# Reading a minibinder interface one mutant at a time

The target is a DUF2059 domain-containing protein from Lysobacter psychrotolerans.

Target sequence: MEGFIERNQQQSDSTKQKMRSIVSQVNFDDLAARLSDVYQKQVAESDVDRCISFIDSPLGQKFSAAVKTSEFMRDSGTFFRALDANEQRVIVSYMSGNCVLVNLPNRSEAMDVFDDYFSGLVCSHLYQIDRDAYAKLEREGHCQG

Starting binder: DDDDDEEEEEEVKEVAIELGEMIVEKADEYKEKKMKKNKDDKKIQKMLKPLKIFIMEFLLFMASGSLKFLKKLVKALLN

Computed backbone of the complex, before any changes:
Amino acid sequence: MEGFIERNQQQSDSTKQKMRSIVSQVNFDDLAARLSDVYQKQVAESDVDRCISFIDSPLGQKFSAAVKTSEFMRDSGTFFRALDANEQRVIVSYMSGNCVLVNLPNRSEAMDVFDDYFSGLVCSHLYQIDRDAYAKLEREGHCQG
Amino acid sequence: DDDDDEEEEEEVKEVAIELGEMIVEKADEYKEKKMKKNKDDKKIQKMLKPLKIFIMEFLLFMASGSLKFLKKLVKALLN
């Protein structure tokens, strides 16, 4: 149990600044190309269109907004209890289908694209802004320079 | 021996959600800008479809530990 929030607030602000700096290094043209390659190989175009239809629907937008919150990650049950049975079935169908990367036939390839991509971009920047964090990742087999 | 790690794991999860929100925000900004610049280009609109899916799912993957490097990055930044 955290009894001394004051020390965590100062550390959290410094960490947020570092995270913003790291995020600024992401090349979204390259990321979009990698994602396109994964989905092109493993998901039929009509299924991608179906995934987008859900995402663009009023329910999909409501779900997307909820997923972005800490409250959802701590207690997703509140969000789901507010839905009717049909809405619940629609979201479960989306989450159990081939829209979600962990359900793709070669999920290891799909998930490794993100981890490999981000580690390649992040490490040289991290070396500049936080040598202790860099060393820790290096000990775990990342950031091999 | 590992009981102290439960509190650290919870903090790592909360910070990972924040990192995920930052990445999603930037991805959404990129998507909107690219779509506006290319609103008549069907190829570009189609090419951005997977990024829409990514934006929806990324936070779920961060919290579930599916994006292992990003979670390890958060642990390293906190300690």

All structures and changes in binding described here are computed predictions, not measurements.

## The faces of helices 1 and 2

The binder's L19 rests against the target's M19; how does L19→V compare with the baseline, the best design so far? The mutant ranks lower. Valine still touches M19, but the binder's V15 and M22 no longer do, so a shorter side chain may leave this patch more loosely packed.

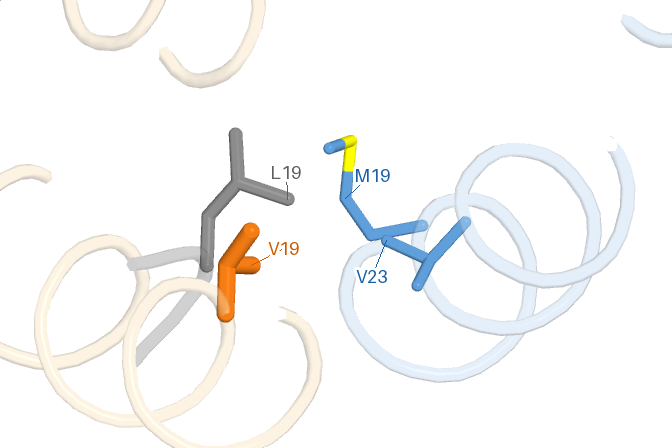
L19→V beside the target's M19 and V23, with the old side chain gray, the new one orange and target residues blue. These views use one predicted model apiece and draw its polar contacts as dashes; only those that persist from model to model count as bonds in the text.

K49 lies against the target's V48 and I52 and forms a salt bridge with D49, while L77 touches the target's K18. What follows from K49→H with L77→N? The pair comes out far behind in the prediction. Histidine keeps only I52, and asparagine stays against K18. The lost salt bridge and reduced hydrophobic surface could both contribute.

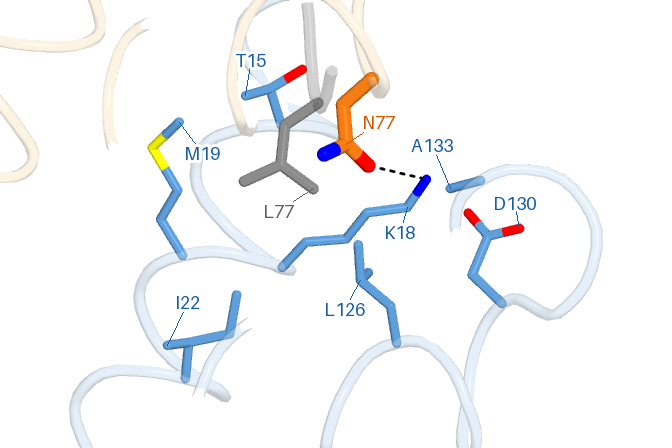
L77→N amid the target's T15, K18, I22 and L126.

E57 hydrogen-bonds to the target's Y94 and the backbone of V100 and L101. What happens when E57→Q removes its charge? The substitution is predicted to be neutral. Glutamine keeps the L101 bond and lies against V100 and L101, suggesting that neither the charge nor the Y94 bond is essential.

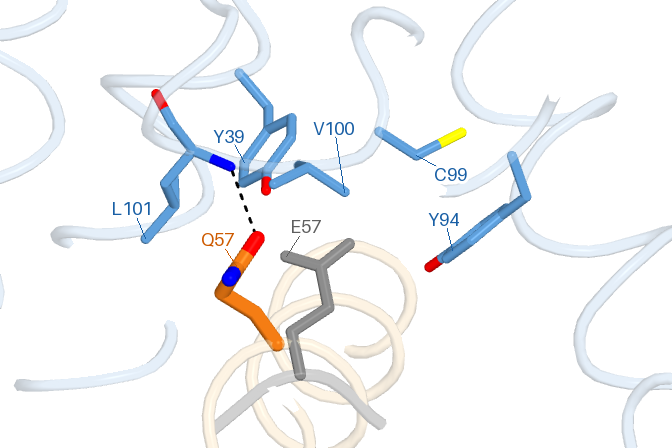
E57→Q near the target's Y94, V100 and L101.

Y30 covers the target's F28 and hydrogen-bonds to D29; K52 touches the target's I52 and pairs with D56. How do Y30→P and K52→F fare together? They rank far lower, and the model cannot place the binder reliably. Proline may disrupt helix 1, and phenylalanine cannot form a salt bridge, but their effects are not separated.

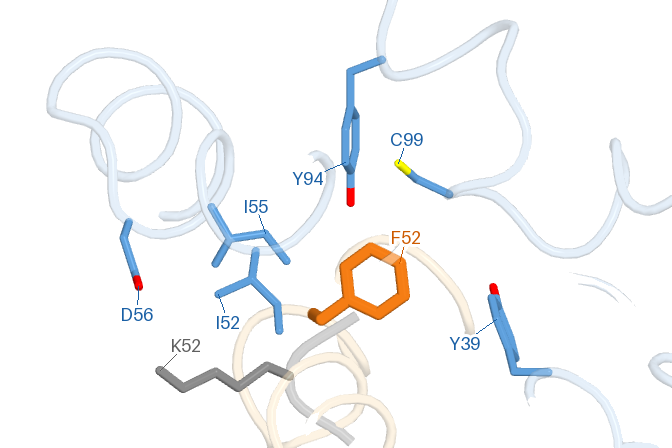
K52→F near the target's I52, I55 and D56.

I53 nestles among the target's Y39, C51, I52 and I55. What does I53→T do? It is predicted to be deleterious. Threonine reaches only Y39, and is probably too small and polar for this hydrophobic pocket.

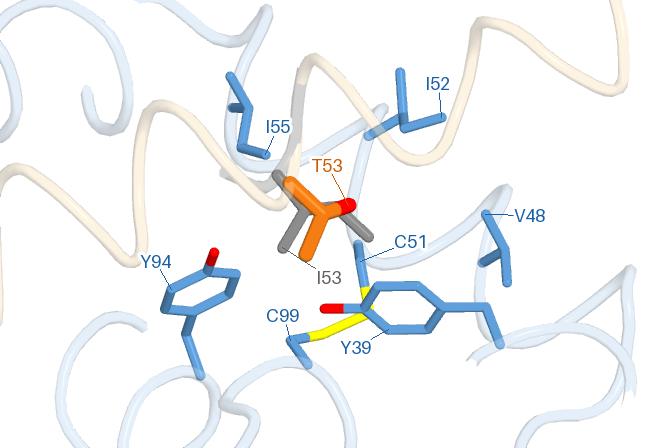
I53→T with the target's Y39, C51, I52 and I55.

## Helix 1, the loop and the contacts of helix 3

L19 meets the target's M19, and L67, in the loop before helix 3, meets the target's M111 and F114. Where does combining L19→R with L67→Y lead? The mutant falls far behind in the prediction, with no trustworthy binding arrangement. A charge in a nonpolar patch or a bulky ring in the loop could be responsible.

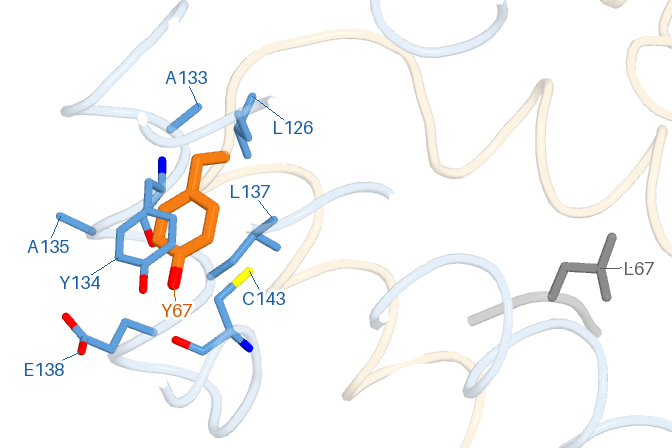
L67→Y, overlaid on the baseline's pose, near the target's L126, Y134 and L137.

What if L19, still against the target's M19, takes a ring through L19→F? The mutant ranks about level. Phenylalanine also reaches the target's I22 and V23, without evident benefit. Leucine appears to supply enough hydrophobic bulk already.

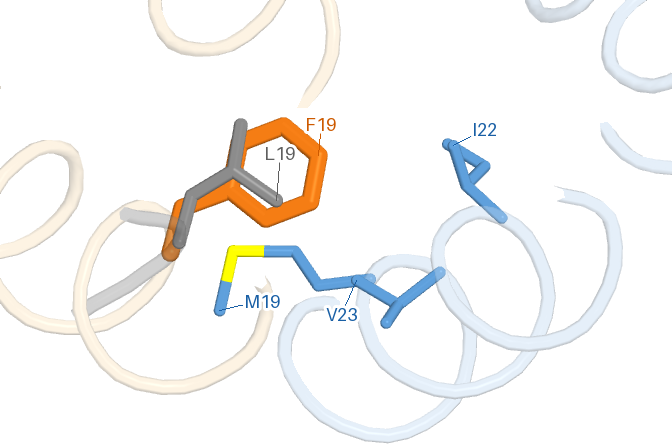
L19→F beside the target's M19, I22 and V23.

I17 leans on the target's M73. How does the change of branching in I17→L play out? It is predicted to be neutral and is not kept. Leucine makes the same contact, so either shape seems to serve.

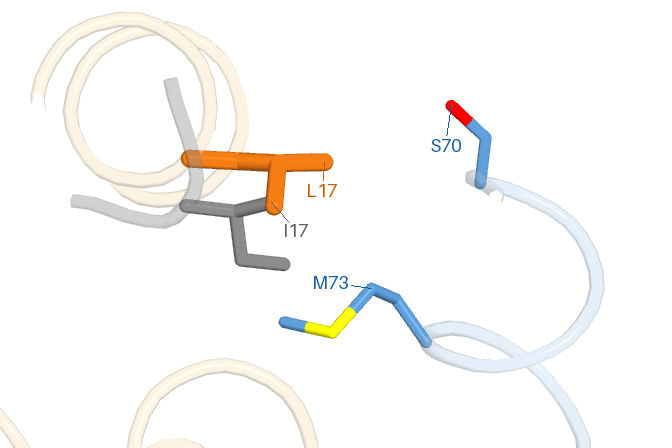
I17→L near the target's S70 and M73.

I53 occupies the target's pocket of Y39, C51, I52 and I55, and L77 touches the target's K18. What comes of I53→M with L77→A? The mutant ranks lower. Methionine trades I55 for C99, while alanine leaves K18 and makes a backbone hydrogen bond to the target's T15. Either altered pocket packing or the missing leucine bulk might explain the drop.

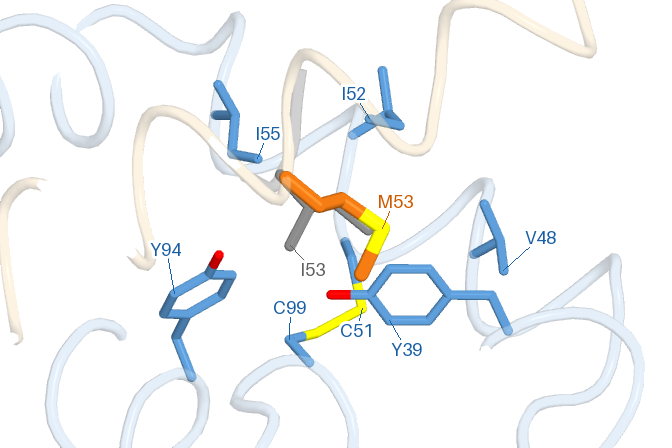
I53→M among the target's Y39, C51, I55 and C99.

A27 sits against the target's F28, and A76 against its A133, K136 and L137. What is the effect of A27→R with A76→G? The pair is predicted to be strongly deleterious, and the binder's placement becomes uncertain. Arginine may crowd F28, while glycine gives up a methyl group and tends to weaken helices.

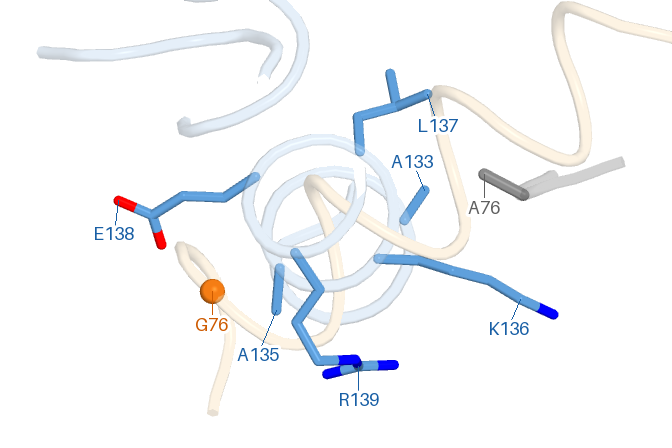
A76→G, overlaid on the baseline's pose, near the target's A133, K136 and L137.

## Both ends of helix 2 and the neighboring helix 1

A63, late in helix 2, touches the target's M73. How does A63→K compare? It comes out ahead in the prediction and becomes the baseline. Lysine keeps the contact and hydrogen-bonds to the M73 backbone. Its long stem and polar tip plausibly suit a spot offering both a nonpolar side chain and an available carbonyl.

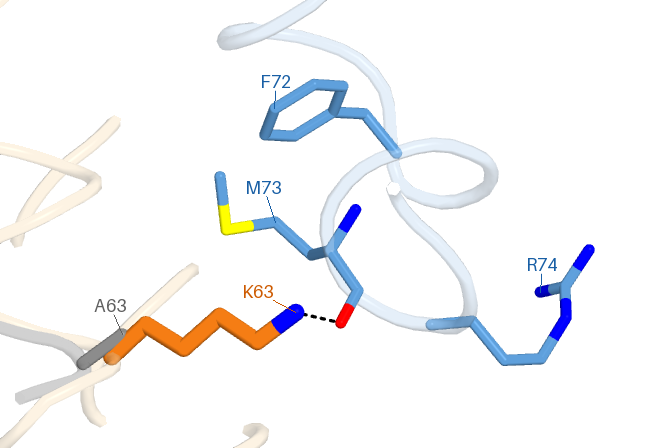
A63→K beside the target's F72, M73 and R74.

With K63 in place, what does L19→F do at the contact with the target's M19? It is again predicted to be neutral. The ring once more extends to the target's I22 and V23, and these contacts seem to add little. Leucine stays.

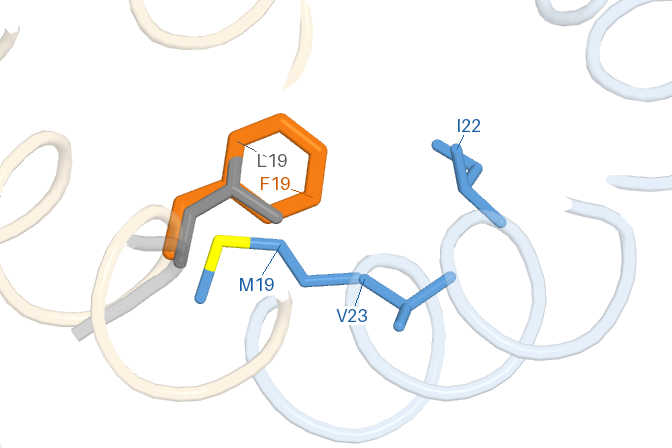
L19→F in the K63 background, with the target's M19, I22 and V23.

M47 only grazes the target's A32 and S36, while P50 rests on its L35, S36 and Y39. How do M47→I and P50→N perform together? The mutant ranks lower. Isoleucine settles against A32 and S36, and asparagine hydrogen-bonds to S36 and keeps Y39 but leaves L35. The binder's L51 also loses L35. These mixed changes offer no clear explanation.

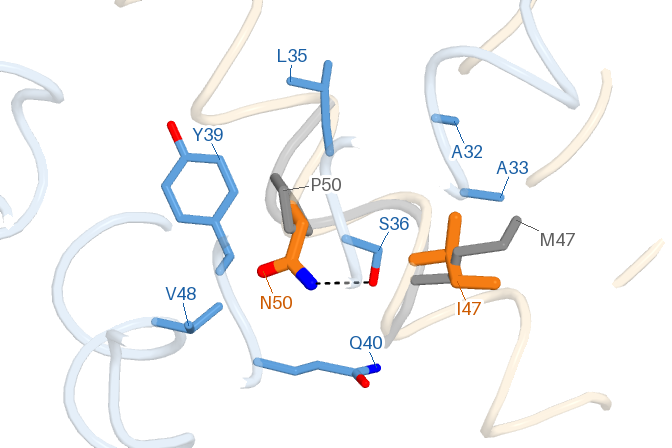
M47→I and P50→N near the target's A32, L35, S36 and Y39.

L51 touches the target's L35. What does the larger side chain of L51→F bring? The prediction is essentially unchanged, so the baseline stands. Phenylalanine adds the target's F28, L31 and A32, but small contact losses elsewhere may offset this.

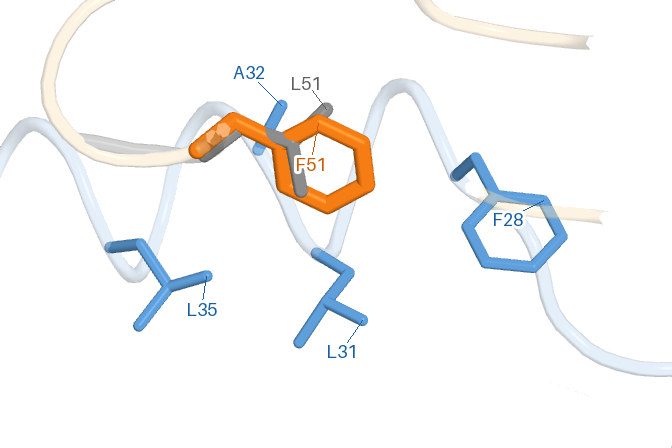
L51→F with the target's F28, L31, A32 and L35.

I17 contacts the target's M73, and P50 its L35, S36 and Y39. What happens when I17→L accompanies P50→N? The mutant ranks higher, and both substitutions join K63 in the baseline. Leucine keeps M73, asparagine again bonds to S36 and touches Y39, and the binder's M47 now lies against A32 and S36.

Since I17→L was neutral on an earlier baseline, one possibility is that N50 helps when methionine remains at 47. P50→N is never tested alone, however, so the credit belongs to the pair.

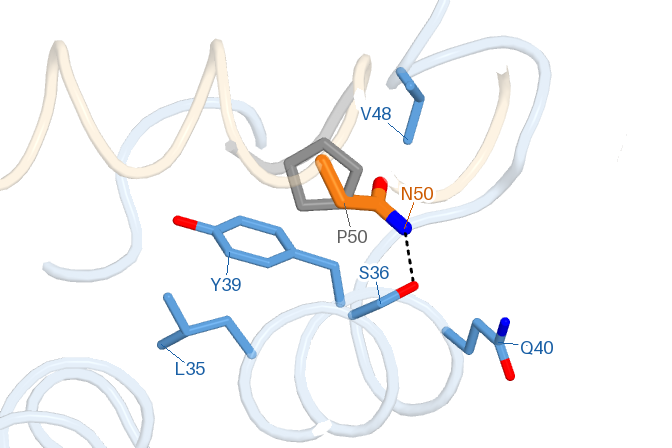
P50→N beside the target's L35, S36 and Y39.

I23 now contacts the target's V23, F114 and F118, while N50 engages its S36 and Y39. What results from I23→A with N50→G? The mutant comes out far behind in the prediction, lacking any dependable docked arrangement, and is set aside. Alanine may leave a hydrophobic cavity and glycine has no side chain to bond with S36; either could matter.

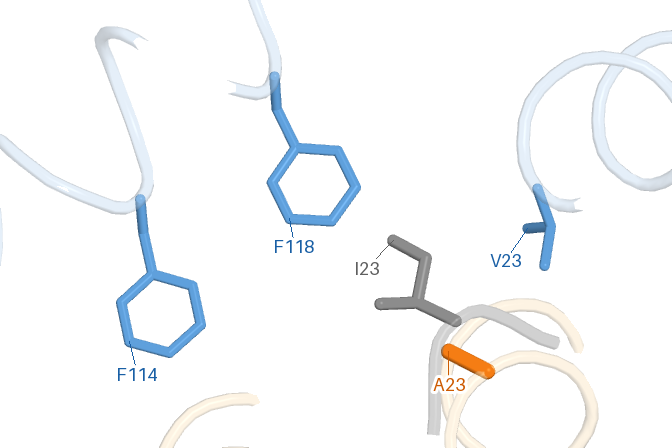
I23→A near the target's V23, F114 and F118.

## The interface as a whole

The best design carries I17→L, P50→N and A63→K. It ranks far higher than the starting binder, and its interface is predicted with confidence.

Final binder: DDDDDEEEEEEVKEVALELGEMIVEKADEYKEKKMKKNKDDKKIQKMLKNLKIFIMEFLLFMKSGSLKFLKKLVKALLN

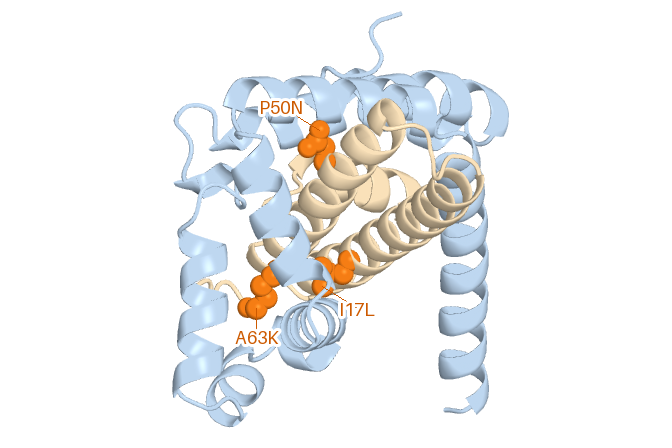
The final complex, with the target pale blue, the binder pale orange and the substituted side chains as orange spheres.

The predictions favor a hydrophobic center with well-filled pockets. The clearest evidence is for isoleucine over threonine at binder position 53, by the target's Y39, C51 and I52, and for leucine or phenylalanine over valine at 19, by the target's M19. In the modelled complex, the binder's I23, F54, F58, F69, L70 and L73 also cover the surface around the target's F114 and F118.

At the edges, the predictions favor side chains that both pack and hydrogen-bond. Lysine suits position 63, although in the final model it lies against the target's F72 and M73 without the earlier backbone bond. Asparagine at 50, facing the target's S36, is favored in the company of L17 and M47. Position 57 accepts glutamate or glutamine. The binder's K49 and K52 retain salt bridges to the target's D49 and D56, though neither is tested alone.

The predictions argue against shrinking the hydrophobic residues at 19 and 53, and extra aromatic bulk at 19 or 51 earns nothing. More tentatively, because the evidence comes from paired substitutions, they favor avoiding arginine at 19 or 27, alanine at 23, tyrosine at 67, smaller residues at 77, proline at 30 and glycine at 50 or 76.